# Mutating a nanobody against DNA polymerase III subunit chi

The target was DNA polymerase III subunit chi from an unclassified Ferrovum.

Target sequence: MTRIDFYTHVKDQVLVAQKLIQKAWEQKKTIWVRTATQHQAETLDALLWQINPTSVIPHCLSNDPIANEVPIVIDCAGQTPWHHDCLVNLHPERFDYFARFQRLLEIVSIDEQDRQAARLRFQYYRDRGFEIYTHDLSRK

Starting nanobody sequence: EVQLVESGGGLVQAGGSLGLSCSASGLDFSSYSMGWYRQAPGKQREFVARIGYYGRINYADTVKGRFTISRDNAKNTVYLQMNSLKPEDTAVYYCSSFSPRGDQYWGQGTLVTVSS

Predicted complex (target, then binder):
């Protein structure tokens, strides 16, 4: 059953996503990332190429023709995932395939609309008996 | 054995241009993302540009509009055309390759010196 972790009060969703992706990759996990916009997907893609120049992690956008061979995929379109260790979610809507993953990492910004959307997702998961953990990043 | 060999480095005046190339062997080149990085004396290695498996390109903000990355899969070669060079572009430039599976390889580097 999917374990769900909410990271809340996030000032920079892309930077937190990068850190969570790095940790999951160090644990030898596949990672599916769902972004709210194509711009967000491209920003994260560029960051992952630049942040650790001597230890770049293998990743691509979901529309790259080789994406089915890459363990870390960044997707804006909401297409059907092909690996299911970790889902990192930056999108305000619930991902229809979330229950296929071993772990879901929800990243919730300080923006009020994003927080309101996240409360709906939290309620959805809670009402269905998923195991949920909350990490308040306002103190970091 | 994977080998990446840079060439084209040298001394150039500020405002000038220089073209770098990197020849790759021992890998299935068309399956690799290729990149350029640089390291100035006393500084950390930093990203310059990359060109992906299907030609998707990213540049560091400091070089956008001045540098152009390209690749020729038939020649197993990646290029970096550097225009409007500044003294702060002085560095050792490294070619790097990245497989979809996370293998990363580096060249030995080529020195670019931009004088005023």
């Amino acid at each position: 059953m999917t374990r769900i972790d909410f990271y809340t009060h996030v000032k920079d969703q892309v930077l937190v996503a990068q850190k969570l992706i790095q940790k999951a990759w160090e644990q030898k996990k596949t990672i599916w990332v769902r972004t709210a916009t194509q711009h967000q997907a491209e920003t994260l893609d560029a960051l992952l190429w630049q942040i650790n120049p001597t230890s770049v992690i293998p990743h691509c956008l979901s529309n790259d023709p080789i994406a089915n061979e890459v363990p870390i995929v960044i997707d804006c379109a909401g297409q059907t995932p092909w690996h299911h260790d970790c889902l990192v979610n930056l999108h305000p809507e619930r991902f229809d395939y979330f229950a296929r993953f071993q772990r879901l990492l929800e990243i919730v910004s300080i923006d009020e609309q994003d927080r309101q959307a996240a409360r709906l997702r939290f309620q959805y998961y809670r009402d269905r008996g998923f195991e949920i953990y909350t990490h308040d990043l306002s103190r970091k | 054995e994977v080998q990446l060999v840079e060439s084209g480095g040298g001394l150039v005046q500020a405002g000038g241009s220089l073209g770098l190339s990197c020849s790759a062997s021992g890998l299935d080149f068309s399956s690799y993302s290729m990149g350029w990085y640089r390291q100035a004396p006393g500084k950390q290695r930093e990203f310059v540009a990359r060109i992906g498996y299907y030609g998707r390109i990213n540049y560091a903000d400091t070089v956008k509009g001045r540098f152009t990355i390209s690749r020729d899969n038939a020649k197993n070669t990646v290029y970096l055309q550097m225009n409007s060079l500044k003294p702060e572009d002085t560095a050792v430039y490294y070619c790097s390759s990245f497989s979809p599976r996370g293998d990363q390889y580096w060249g030995q580097g080529t020195l670019v010196t931009v004088s005023s």

Every structure and every effect on binding was computed from a model's assessment of the interface, rather than measured.

## Step 1: Phe98Trp and Gly102Leu

The model's verdict on Phe98Trp with Gly102Leu was impaired binding, so the starting design remained the running best. In the binder's CDR3, Phe98 had rested against target Trp49 and Val56, while Gly102 had grazed target Pro58. The variant could not be placed reliably on the target. Both mutations added bulk, so crowding was plausible, but neither could be blamed individually.

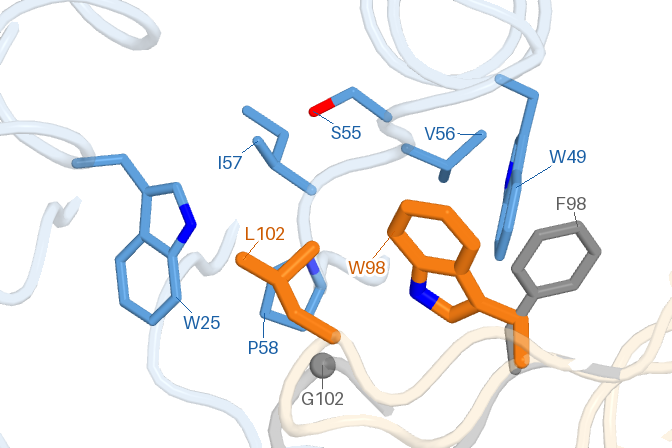
Phe98Trp and Gly102Leu laid onto the earlier pose near target Trp49, Val56 and Pro58, with old side chains gray, new ones orange and target residues blue. In every panel, a dashed line is a polar contact in that particular model; only those that persist from model to model count as bonds in the text.

## Step 2: Phe98Val

Phe98Val was flagged as probably tighter than the running best, and it was carried forward. The smaller CDR3 side chain kept the contacts with target Trp49 and Val56 and added Pro58. Elsewhere, binder Tyr53, Tyr54 and Asn58 gained packing against target Trp49, Ile66 and Ala46, respectively. A compact valine may have satisfied this hydrophobic patch while letting CDR2 settle closer.

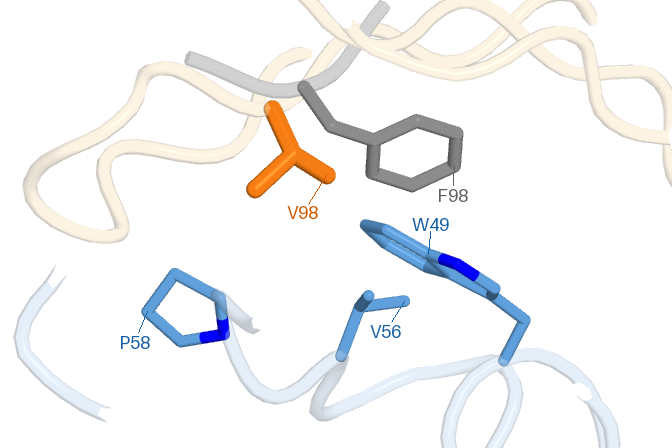
Phe98Val beside target Trp49, Val56 and Pro58.

## Step 3: Ser31Thr and Ile57Thr

Swapping in Ser31Thr and Ile57Thr was predicted to make a stronger binder, and both were kept. In CDR1, Ser31 had only brushed target Ile66, whereas threonine, with its extra methyl group, packed against it. Binder position 57, in CDR2, made no stable contact before or after.

Binder Trp106 also met target Thr54, although Val98 left target Pro58, and binder Tyr37 and Gln104 lost hydrogen bonds to the target backbone at Trp49 and Val56. The new packing may have outweighed these losses, but neither mutation was tested alone.

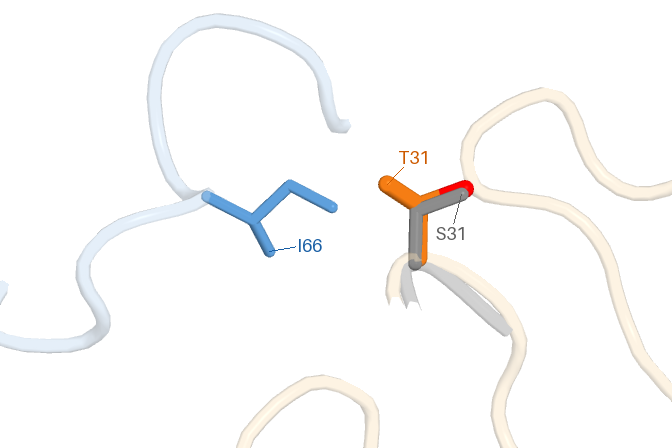
Ser31Thr beside target Ile66.

## Step 4: Tyr53Phe and Gln104Tyr

Against the running best, the variant with Tyr53Phe and Gln104Tyr lost heavily on predicted affinity and was dropped. Tyr53 in CDR2 had lain against target Trp49 and Ile66. Gln104 in CDR3 had touched target Val56 and hydrogen-bonded to the backbone of target Pro53. No dependable pose emerged, so the cost could have come from removing the tyrosine hydroxyl, replacing the glutamine amide with a ring, or both.

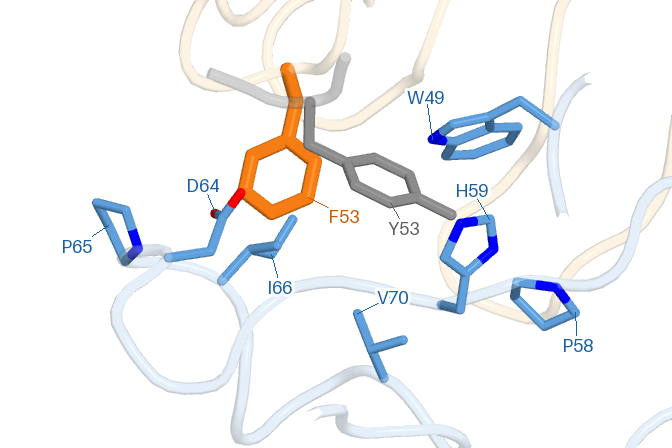
Tyr53Phe laid onto the earlier pose near target Trp49, Asp64 and Ile66.

## Step 5: Tyr54Lys

For Tyr54Lys, the model reported severely impaired binding, and the running best stood. This CDR2 tyrosine had packed against target Pro65, a common pairing between an aromatic ring and proline. With a flexible, charged lysine there, the model found no convincing arrangement of the complex. Losing the ring may have mattered in this pose, but no new contacts were available to confirm that.

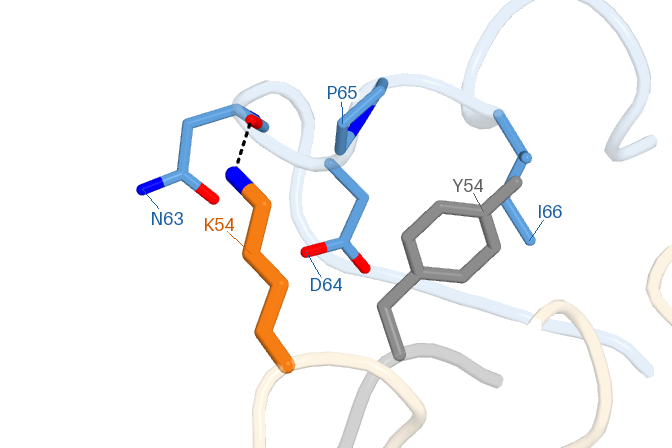
Tyr54Lys near target Asp64, Pro65 and Ile66.

## Step 6: Gly52Asp

Gly52Asp was flagged as probably far looser than the running best and was set aside. Gly52 in CDR2 had made no lasting contact with the target, and the variant's placement was uncertain, so contacts did not explain the result. Replacing glycine with aspartate adds volume and charge and restricts the backbone, any of which might have disturbed the loop as it then sat.

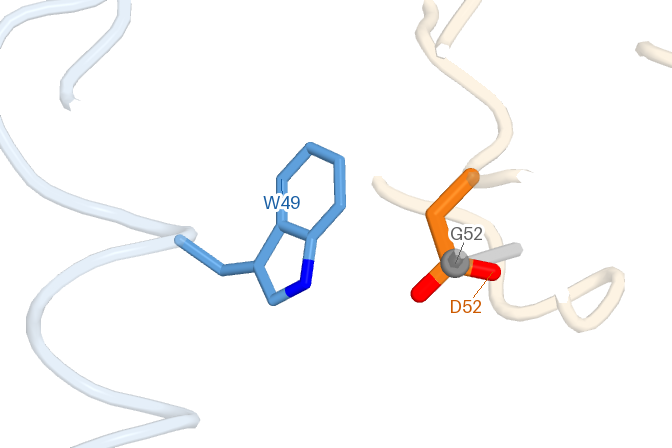
Gly52Asp near target Trp49.

## Step 7: Arg101Phe

Swapping in Arg101Phe was predicted to leave a much weaker binder, so arginine stayed. This CDR3 residue had only skimmed target Trp25 and Pro58, yet the phenylalanine variant had no trustworthy pose. Such light contacts did not account for so large a loss. Possibly the position was exposed to water and suited a charged side chain better than a hydrophobic ring.

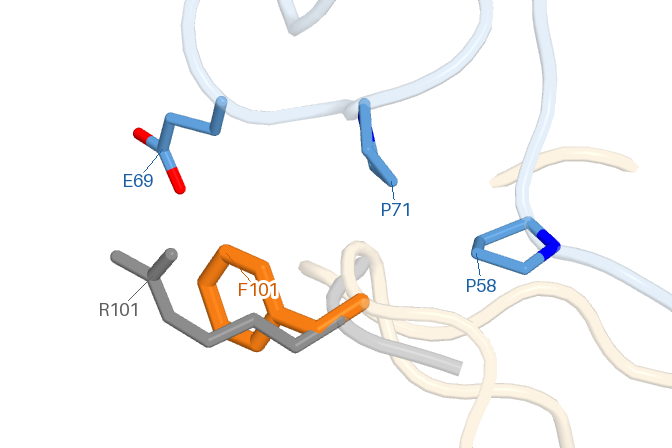
Arg101Phe laid onto the earlier pose near target Pro58, Glu69 and Pro71.

## Step 8: Asp28Thr, Ser33Ile and Tyr54Ser

The variant with Asp28Thr, Ser33Ile and Tyr54Ser roughly tied with the running best on predicted affinity and was not adopted. In CDR1, position 28 had no stable contact either way, while Ile33 kept serine's contact with target Trp49 and reached Val56 too. In CDR2, the short Ser54 gave up the packing against target Pro65.

The pose shifted, bringing binder Phe47 and Arg50 onto target Pro53, while binder Thr31, Tyr37 and Phe47 left target Ile66, Pro53 and Gln50, respectively. Gains and losses apparently cancelled.

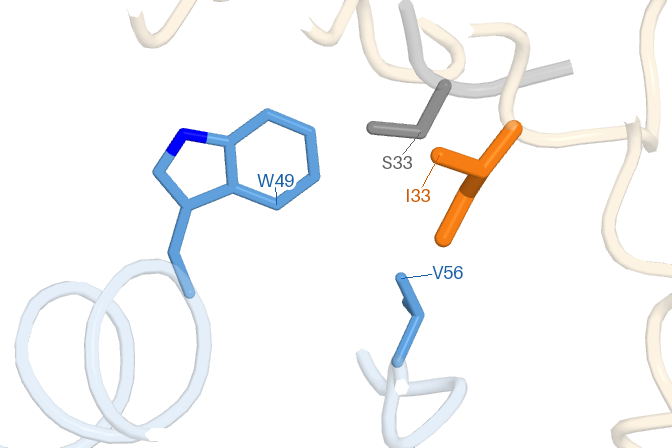
Ser33Ile beside target Trp49 and Val56.

## Step 9: Tyr53Leu

The model's output for Tyr53Leu was sharply impaired binding, and the mutation was discarded. The CDR2 tyrosine had contacted both Trp49 and Ile66 of the target, whereas the leucine variant could not be positioned with confidence. Leucine is hydrophobic but shorter, and it lacks both the flat ring and the hydroxyl. Hydrophobicity alone therefore seemed insufficient here.

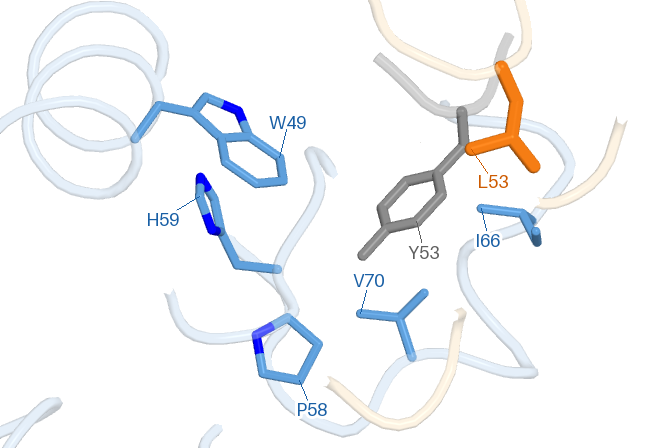
Tyr53Leu laid onto the earlier pose near target Trp49, Pro58 and Ile66.

## Step 10: Ser33Ala

Ser33Ala was flagged as probably looser than the running best, which was retained. Alanine at this CDR1 position still touched target Trp49, as serine had, but binder Trp106 lost its contact with target Thr54. The local contacts did not explain the decline, though trimming the side chain may have subtly changed how the nanobody sat.

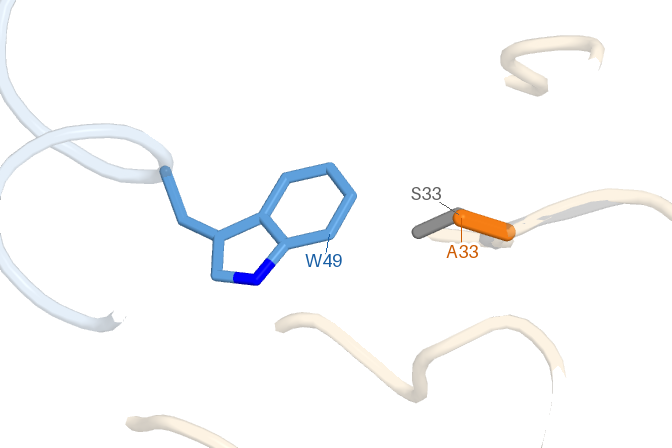
Ser33Ala beside target Trp49.

## Step 11: Gly52Asp, Tyr54Lys and Asn58Leu

Swapping in Gly52Asp, Tyr54Lys and Asn58Leu was predicted to give a far stronger binder, which became the running best. All three lay in CDR2. Asp52 packed against target Trp49, where glycine had made no stable contact. Lys54 traded tyrosine's contact with target Pro65 for a salt bridge to target Asp64. Leu58 lay against target Trp49 and Gln50, whereas asparagine had touched Ala46.

The pose shifted as well. Binder Arg50 gained hydrogen bonds to the target backbone at Trp49 and Pro53, and binder Phe47 moved from target Gln50 to Pro53. Binder Ser33 and Tyr37 lost their packing against target Trp49 and Pro53.

Gly52Asp and Tyr54Lys had each fared very badly alone, so their effects depended on context. Leu58 may have favored a pose that accommodated them, but it was never isolated, and the credit belonged to the combination.

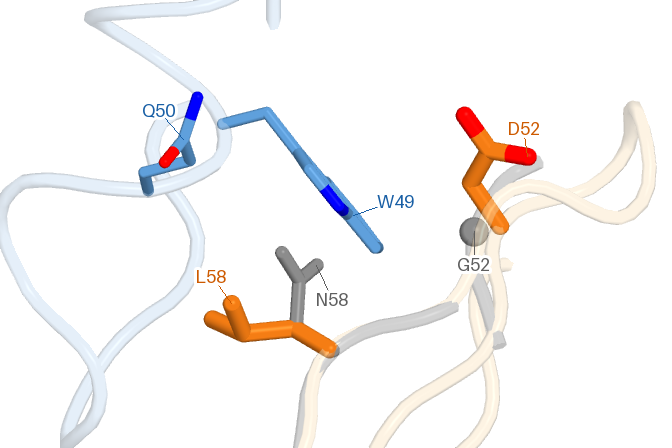
Asn58Leu and Gly52Asp near target Trp49 and Gln50, with the old binder laid onto the new pose.

## Step 12: Lys54Tyr and Leu58Ile

Against the running best, the variant with Lys54Tyr and Leu58Ile lost by a wide margin on predicted affinity and was rejected. In CDR2, Tyr54 replaced the salt bridge to target Asp64 with a hydrogen bond and packing. Ile58 kept leucine's contacts with target Trp49 and Gln50, but the neighboring binder Thr57 lost its backbone hydrogen bond to Trp49. The missing charge, isoleucine's branching close to the backbone, or both could have been responsible.

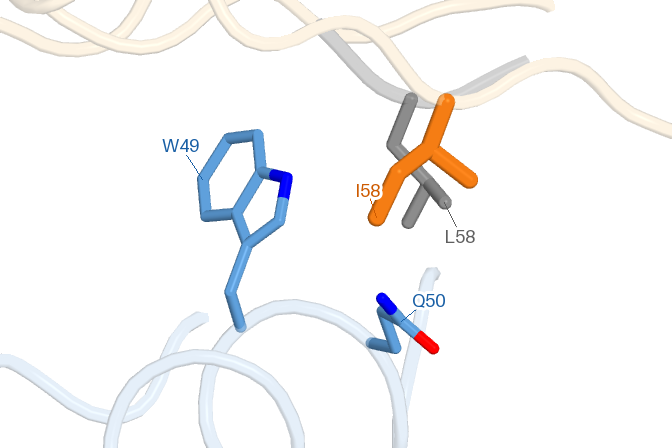
Leu58Ile beside target Trp49 and Gln50.

## Step 13: Ser33Gly, Thr57Asp and Leu58Ile

For Ser33Gly, Thr57Asp and Leu58Ile, the model returned greatly impaired binding, and none was kept. Gly33 in CDR1 lost serine's faint contact with target Trp49. In CDR2, Asp57 merely grazed that tryptophan, without threonine's backbone hydrogen bond, while Ile58 still met target Trp49 and Gln50.

New packing of binder Phe47 against target Thr54 and binder Arg50 against target Pro53 did not compensate. Both Ile58 variants had lost the same backbone bond, which suggested that it mattered, although each carried other mutations.

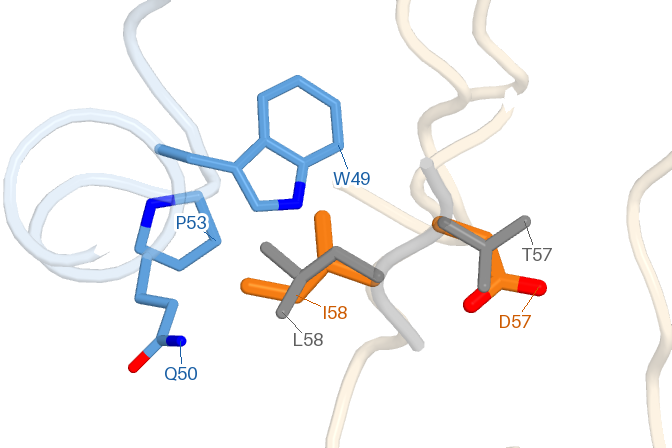
Leu58Ile and Thr57Asp near target Trp49, Gln50 and Pro53.

## Step 14: Arg50Thr, Arg56Tyr and Thr57Val

The CDR2 combination of Arg50Thr, Arg56Tyr and Thr57Val was flagged as probably much looser than the running best and was dropped. Arg50 had hydrogen-bonded to the target backbone at Trp49, Asn52 and Pro53 and packed against Trp49 and Val56. The short threonine retained only the Trp49 packing.

Tyr56 still touched target Trp49 but lacked arginine's salt bridge to target Asp45, and Val57 lost the backbone bond to Trp49. The bridge from binder Lys54 to target Asp64 also vanished. The loss of this polar network was the likely cause, with no single mutation singled out.

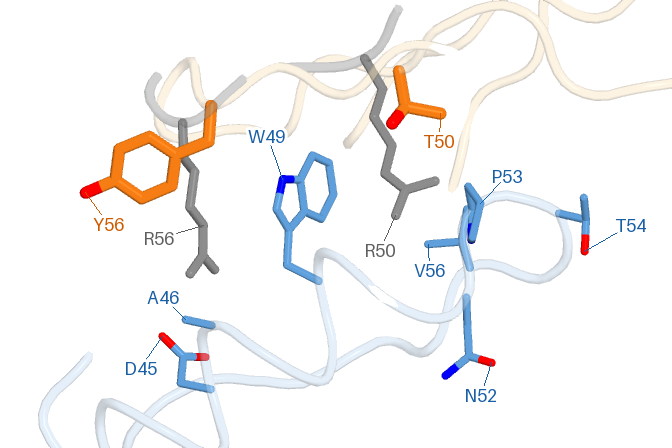
Arg50Thr and Arg56Tyr near target Asp45, Trp49, Asn52 and Pro53.

## Step 15: Ser33Thr

Swapping in Ser33Thr was predicted to make a stronger binder, and it joined the running best. Serine at this CDR1 position had made only glancing contact with target Trp49, whereas threonine packed against both Trp49 and Val56. No other contacts changed, so the added methyl group probably filled a small hydrophobic gap.

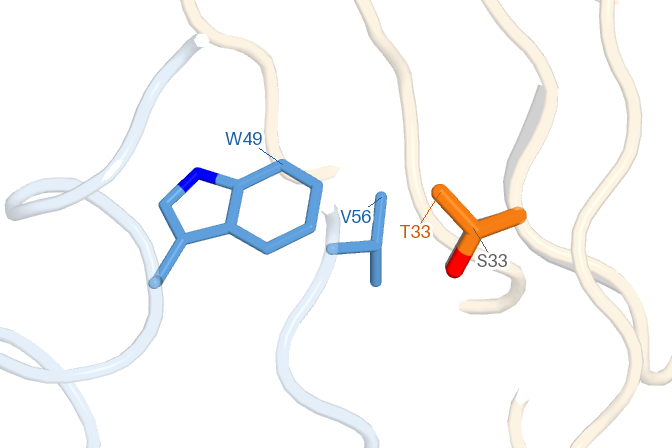
Ser33Thr beside target Trp49 and Val56.

## Step 16: Thr33Ser, Asp52Gly and Leu58Tyr

The variant with Thr33Ser, Asp52Gly and Leu58Tyr lost badly to the running best on predicted affinity and was discarded. Ser33 in CDR1 kept target Trp49 but lost Val56, and Gly52 in CDR2 gave up Trp49. Binder Leu58 had covered target Trp49, Gln50 and Pro53, whereas the larger tyrosine lay against Asp45, Ala46 and Trp49 and hydrogen-bonded to Asp45.

The pose shifted, returning binder Tyr37 to target Trp49 and Pro53 and binder Phe47 to target Gln50. Binder Arg50 lost its bonds to the target backbone at Trp49 and Asn52. Together, the mutations seemed to undo the rearrangement of step 11.

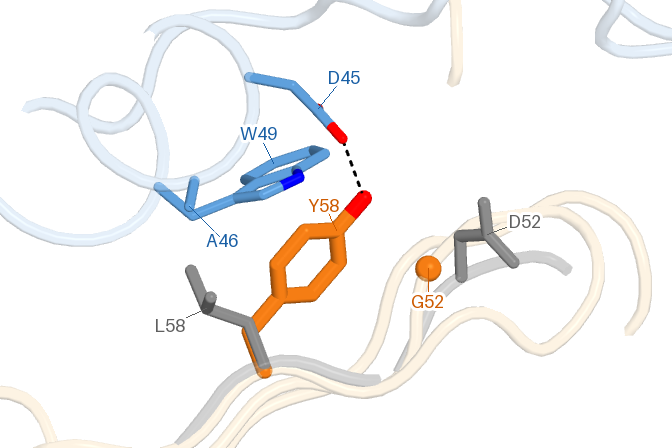
Leu58Tyr and Asp52Gly near target Asp45, Ala46 and Trp49, with the old binder laid onto the new pose.

## Step 17: Val98Thr

The model's output for Val98Thr was essentially unaltered binding, so valine stayed. Both residues at this CDR3 position rested against target Val56. Threonine has nearly valine's shape, with a hydroxyl replacing a methyl group, so size appeared to matter more here than strict hydrophobicity.

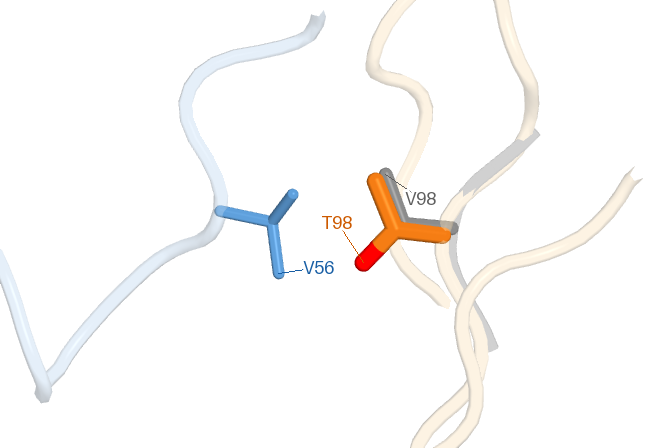
Val98Thr beside target Val56.

## What this target wanted from a binder

The overall best came from step 15 and was predicted to bind far better than the start, with a confidently modelled interface. It carried Ser31Thr, Ser33Thr, Gly52Asp, Tyr54Lys, Ile57Thr, Asn58Leu and Phe98Val.

Final nanobody sequence: EVQLVESGGGLVQAGGSLGLSCSASGLDFSTYTMGWYRQAPGKQREFVARIDYKGRTLYADTVKGRFTISRDNAKNTVYLQMNSLKPEDTAVYYCSSVSPRGDQYWGQGTLVTVSS

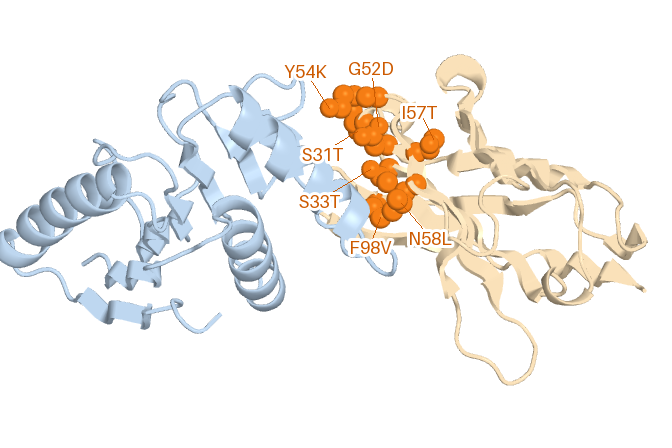
The whole final complex, with the target pale blue, the binder pale orange and the side chains that differ from the start as orange spheres.

The predictions favored a binder that surrounded target Trp49, mainly through CDR2. Binder Asp52 and Leu58 packed against it, Thr57 supplied a backbone hydrogen bond, and the long Arg50 bonded to the nearby target backbone. Positive side chains at binder positions 54 and 56 paired with target Asp64 and Asp45. Asp52, Lys54 and Leu58 were favored as a set.

Around that center, the predictions favored compact, branched side chains: threonine at binder position 33 and valine or threonine at 98, both against target Val56. Binder Thr31, Tyr53 and Pro100 covered target Ile66, while the framework aromatics Tyr37 and Phe47 met target Thr54 and Pro53.

The predictions disfavored alanine at binder position 33, leucine at 53, phenylalanine at 101, and either Asp52 or Lys54 introduced alone. They also disfavored combinations that added bulk at 98 and 102, replaced Tyr53 and Gln104, exchanged Leu58 for isoleucine or tyrosine, or removed the CDR2 arginines.